# Editing a minibinder against an oyster actin-depolymerizing factor

The binder covered a helical patch of actin-depolymerizing factor 6-like from Ostreidae, where methionines and an isoleucine lay among serines and lysines, bordered by aspartates.

Target sequence: MPGGGMSGVTVADDAVTAYQALQKNKEHSFIIFKIQDEKKIIVAEKGDKSQSWDELISRLPPDNGAYVVYDLSYKAKSGAENTKPILITWAPDTASIKVKMMYSSSKDSLKKKLGEGLGIEIQANDHSDLDLNEIRQKQESKY

The starting design was a helical minibinder of 65 residues: DELDEEFERVYRRLLVLKEEAEELGASPKYRRKIDDLLEGFEMSRNDRELMIMALDFYKFIMNNQ

Predicted structure:
Amino acid sequence: MPGGGMSGVTVADDAVTAYQALQKNKEHSFIIFKIQDEKKIIVAEKGDKSQSWDELISRLPPDNGAYVVYDLSYKAKSGAENTKPILITWAPDTASIKVKMMYSSSKDSLKKKLGEGLGIEIQANDHSDLDLNEIRQKQESKY
Amino acid sequence: DELDEEFERVYRRLLVLKEEAEELGASPKYRRKIDDLLEGFEMSRNDRELMIMALDFYKFIMNNQ
């Protein structure tokens, strides 16, 4: 793969399209990405607005990685209700070390491809790292 | 060679962190993170692409509370 990133993993062009549909058009509540064939980050799933955080969590692979963009609702310092897409890197403790390394190393390539507009970033190694209230508090403390 | 130096520096730091975690009774979750990092570094030695990935793994784990 000539011209690949640090890990050599590239990002499919439809990742940007999905992100913009979530961010600008509010078409999706979440996007799940995966690394295909150790070479390419692709869109694996998109959640519609009716799908819950719990539905997202249930779709995370127990022994493999994933990236998630989730359109998080939070309360701004002004008191206004806002939304912000956040990035979660799912690298569960039960995945192989190579999987954990690959998802850790490829995260920045995904961020660069998606561009601006992301809120906080979360590392998740098991479901205890995925408490929505704690994540919302973290986003609210930054803004 | 800068990569080699950084890789070995972080590996030595991980060995110290492992010893400290055992002495201080660190949580099983923290000890697992250190063991995962050590295993990642050990499998990456002498493969430059893997060494870069291991260093990124270290930063990802250690910079995220």

Nothing was measured experimentally; all structures and binding effects were computational predictions. Each candidate was made from, and compared with, the best design up to that point, called the baseline.

At the start, the binder's second helix lay against target Ile97 and formed salt bridges with target Asp93, Lys100, Asp126 and Asp129. Its third helix covered target Met101, Met102, Ser104 and Ser105 and reached Gln123 on a strand.

## 1. M53T

M53T was predicted to be deleterious. Met53, on the binder's third helix, had rested against target Ser7, Met101, Met102 and Ser105. Threonine reached only target Met6 and Met101, and binder Asp56 lost its hydrogen bond to target Ser105. The shorter, more polar side chain probably filled this site poorly, and the starting design remained the baseline.

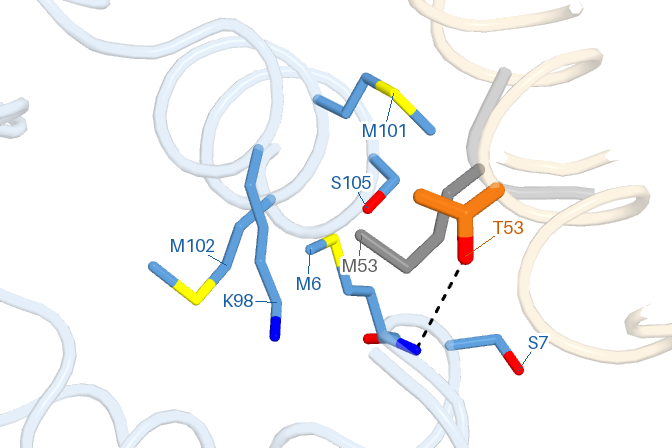
M53T is shown with the old side chain in gray, the new one in orange, and target residues including Met101, Met102 and Ser105 in blue. Only one of the repeated predictions is pictured each time, with dashes for its possible hydrogen bonds; some don't hold up in repeat predictions, and the text doesn't count them.

## 2. F57M

The F57M edit was predicted to be beneficial and entered the baseline. On the third helix, methionine met the same target residues as phenylalanine had: Lys100, Met101 and Ser104. The contacts alone did not explain the gain, though a flexible hydrophobic chain may have fitted better than a rigid ring.

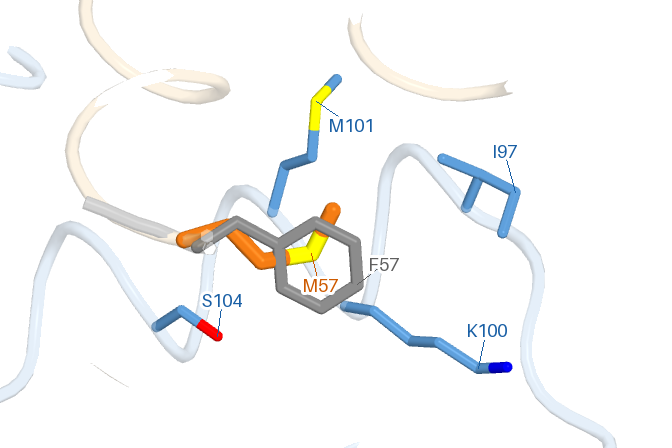
F57M is shown beside target Ile97, Lys100, Met101 and Ser104.

## 3. M43R

M43R, on the second helix, was predicted to be deleterious and was dropped. Binder Met43 had leaned on target Ile97 and Met101, whereas arginine found no lasting partner. A charged group was probably a poor match for that hydrophobic surface.

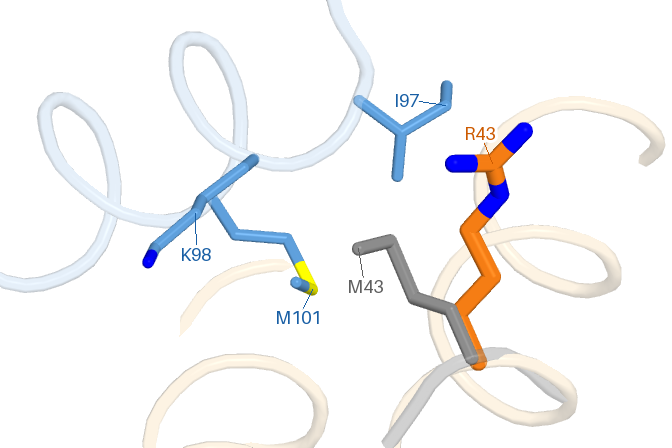
M43R appears with target Ile97, Lys98 and Met101.

## 4. M53N

For M53N, the predicted effect was strongly deleterious, so the baseline stood. Binder Met53 had contacted target Met101, Met102 and Ser105, but this candidate could not be placed reliably on the target, leaving no new contacts to interpret. A short polar amide presumably could not replace methionine's hydrophobic packing.

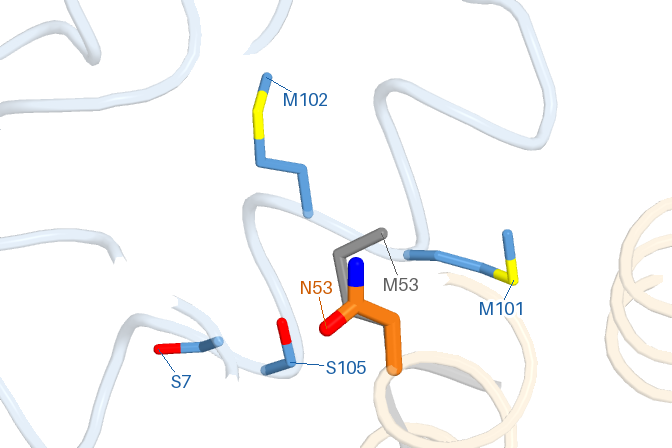
M53N is drawn with target Ser7, Met101, Met102 and Ser105.

## 5. D56G

D56G was predicted to be beneficial and was carried forward with F57M. Asp56, on the binder's third helix, had pressed against target Ser105 and hydrogen-bonded to it, while glycine only grazed target Ser104 and Ser105. Perhaps that bond had not repaid the cost of crowding a charged group into the interface and stripping away its water.

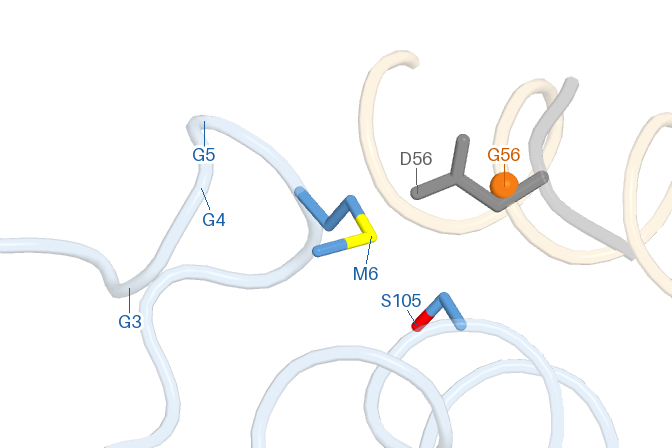
D56G is shown near target Gly5, Met6 and Ser105.

## 6. M57R

The M57R candidate was predicted to be strongly deleterious and was discarded. Arginine kept methionine's contacts with target Lys100, Met101 and Ser104, but brought a positive charge close to that lysine. Binder Arg32 also lost its packing and salt bridge with target Asp93. Repulsion at the centre of the interface was a likely cause of the decline.

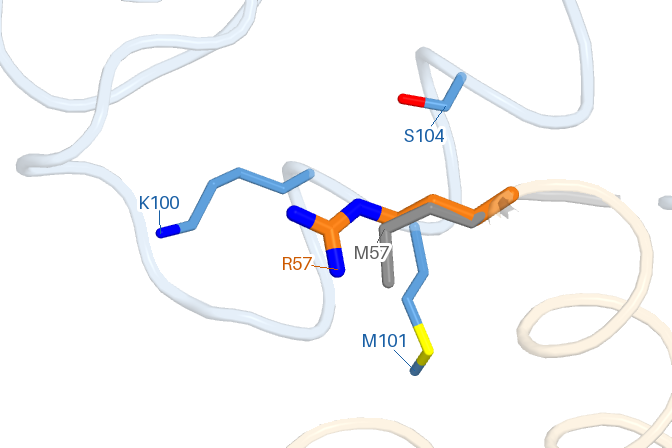
M57R appears beside target Lys100, Met101 and Ser104.

## 7. M53T

On the updated baseline, M53T was predicted to be strongly deleterious, and methionine stayed. Both side chains touched target Met101 and Met102, so a change of partners could not explain the result. Threonine may have buried less hydrophobic surface, and its branching near the backbone is generally less suited to a helix.

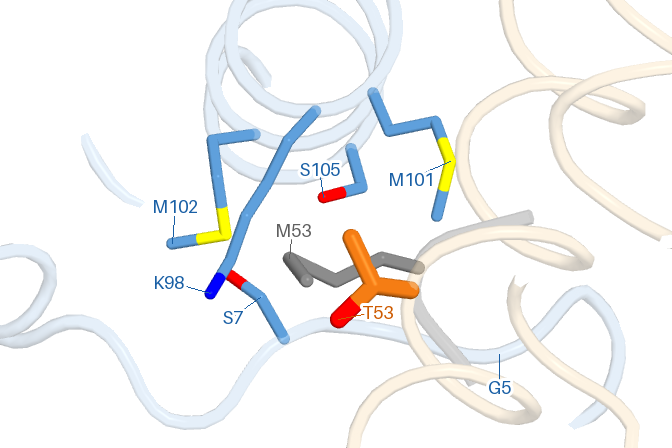
M53T is drawn among target Ser7, Met101, Met102 and Ser105.

## 8. D1S+M53L+N63A

Together, D1S+M53L+N63A were predicted to be beneficial, and all three joined the baseline. Binder Leu53 kept the packing against target Met101 and Met102 and added target Ser7. Binder Leu53 and Met57 both gained backbone hydrogen bonds to target Ser105, although binder Arg32 lost its salt bridge to target Asp93.

Binder positions 1 and 63 had no stable target contact before or after. Leucine, hydrophobic and comfortable in helices, was a plausible contributor, but its effect could not be separated from theirs.

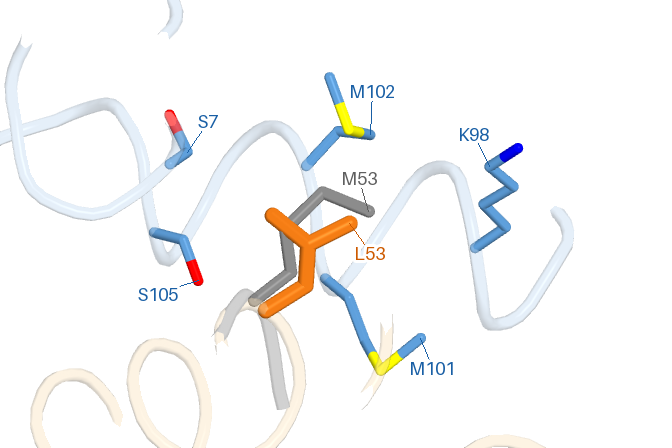
M53L is shown with target Ser7, Met101, Met102 and Ser105.

## 9. K33T

A strongly deleterious effect was predicted for K33T, which was not kept. Lys33, on the binder's second helix, had only brushed target Gln123 and Asn125, and threonine made no persistent contact. Yet binder Lys29 lost its salt bridge to target Asp126, while target Gln123 lost its backbone hydrogen bond with binder Phe60 and its packing with binder Asn64. The lysine may have helped hold this edge of the interface in position.

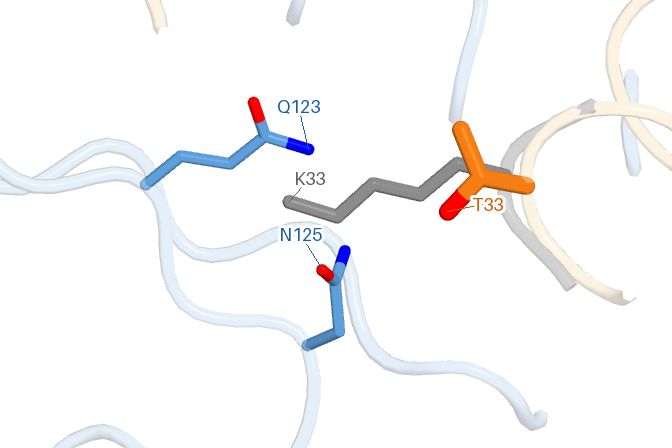
K33T appears near target Gln123 and Asn125.

## 10. I34V+L53M+N64G

The combination I34V+L53M+N64G was predicted to be deleterious and was set aside. Binder position 34 stayed off the interface. Binder Met53 lay against target Met101, Met102 and Ser105 but not Ser7, and the backbone hydrogen bonds to Ser105 disappeared. Binder Gly64 gave up asparagine's contact with target Gln123, while binder Arg32 regained its salt bridge. The losses may have added up, but no single edit could be blamed.

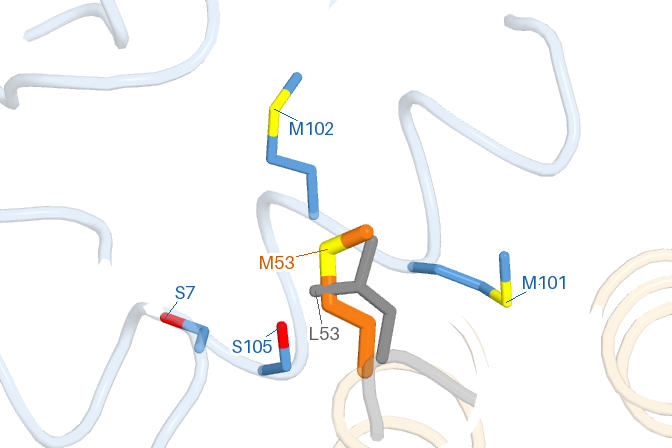
L53M is drawn beside target Ser7, Met101, Met102 and Ser105.

## 11. K29R+A54I+M57D

K29R+A54I+M57D was predicted to be strongly deleterious, leaving the baseline in place. Binder Lys29 had paired with target Asp126 and Asp129 and hydrogen-bonded to Ser128. Binder Ala54 had skimmed target Met101, and binder Met57 had covered target Lys100, Met101 and Ser104. No dependable bound arrangement emerged after the edits. Aspartate at a hydrophobic packing position was one suspect, but either larger side chain could also have contributed.

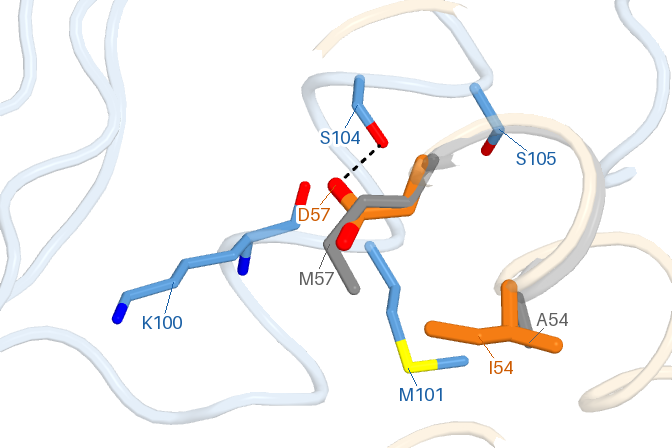
A54I+M57D is shown with target Lys100, Met101, Ser104 and Ser105.

## 12. L38I

L38I was predicted to be neutral and was not adopted. Neither side chain at this second-helix position engaged the target consistently, which fitted the lack of effect. Binder Arg32 recovered its salt bridge to target Asp93 without evident benefit.

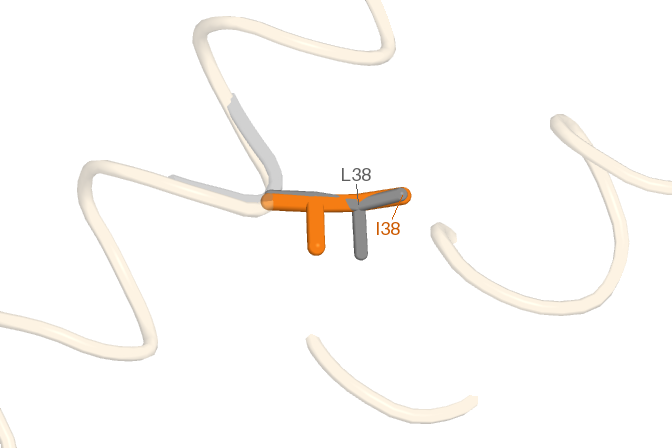
L38I is shown with no target residue near enough to draw.

## 13. G56S

The prediction for G56S was deleterious, so glycine was retained. Binder Gly56 had made only glancing contact with target Met6, Ser104 and Ser105. Serine pressed on target Ser105, and binder Met57 lost its backbone hydrogen bond to that residue, although binder Arg32's salt bridge returned. Since aspartate had also fared worse than glycine, having no side chain here probably let the helices sit closer together.

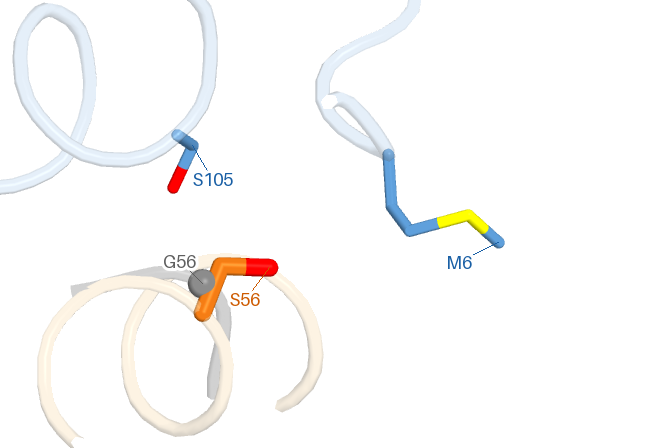
G56S appears with target Met6 and Ser105.

## 14. Y11F+L24E+L53M

As a set, Y11F+L24E+L53M was predicted to be neutral, and the baseline did not change. Positions 11 and 24, on the binder's first helix, remained outside the interface. Binder Met53 packed against target Ser7, Met101, Met102 and Ser105, but the backbone hydrogen bonds to Ser105 were lost. Methionine thus seemed a workable alternative to leucine, unless the other edits masked a cost.

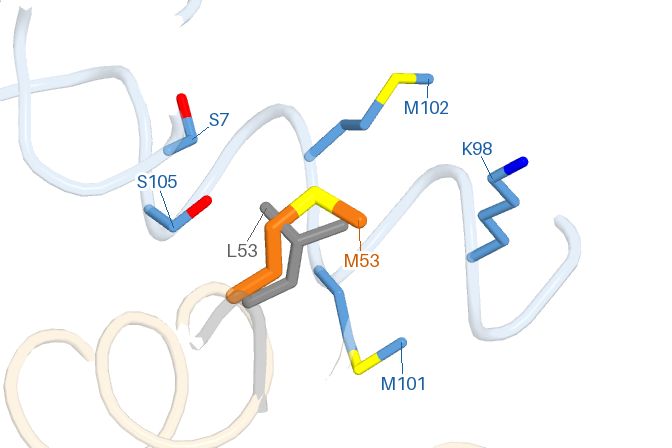
L53M is shown among target Ser7, Lys98, Met101, Met102 and Ser105.

## 15. G40A

With G40A the predicted effect was neutral, and glycine stayed. On the binder's second helix, Gly40 had lightly touched target Ile97 and Met101. Alanine settled against that methionine, and binder Arg32 paired again with target Asp93, but these added contacts brought no clear gain.

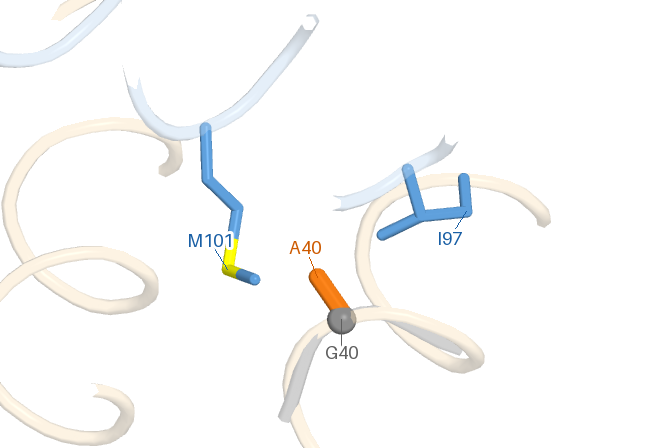
G40A is drawn beside target Ile97 and Met101.

## 16. D36Y

D36Y was predicted to be strongly deleterious and was rejected. Asp36, on the binder's second helix, had contacted target Ile97 and formed a salt bridge with target Lys100, despite the nearby negative charge of target Asp93. Tyrosine hydrogen-bonded to Asp93 and lay against it and Lys100. These contacts apparently could not make up for the lost charge pair and Ile97 packing.

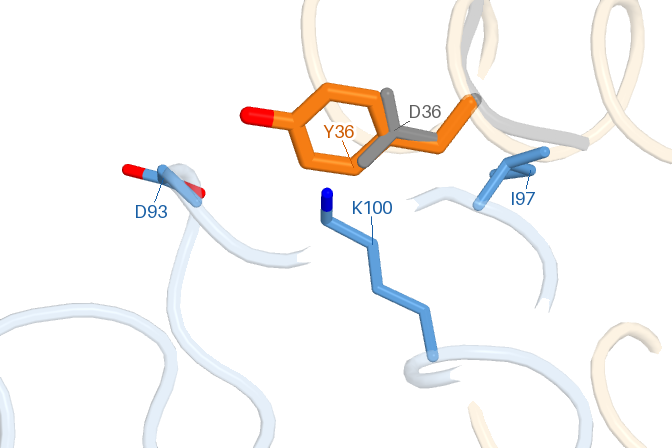
D36Y appears with target Asp93, Ile97 and Lys100.

## The resulting design

The best design was candidate 8, which carried D1S+M53L+D56G+F57M+N63A. It was predicted to be far better than the start, with a confidently modelled interface.

Final sequence: SELDEEFERVYRRLLVLKEEAEELGASPKYRRKIDDLLEGFEMSRNDRELMILALGMYKFIMANQ

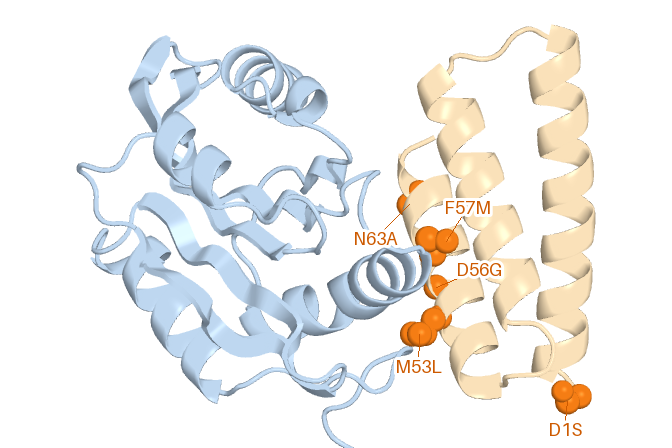
The final complex is shown with the target in pale blue, the binder in pale orange, and side chains that differ from the start as orange spheres.

## What this target wants from a binder

The predictions favored a hydrophobic centre over target Ile97, Met101 and Met102: methionine at binder position 43, leucine or methionine at 53, and methionine over phenylalanine at 57. At binder position 56, facing target Ser105, they favored glycine.

Around that centre, they favored keeping binder Asp36 opposite target Lys100, and binder Lys33 despite its faint contacts. Binder Lys29, Phe60 and Asn64 also carried the modelled interface, although none was edited alone. The salt bridge from binder Arg32 to target Asp93 came and went without tracking the outcomes.

The predictions argued against short polar residues at binder position 53, arginine at 43 or 57, aspartate or serine at 56, threonine at 33 and tyrosine at 36.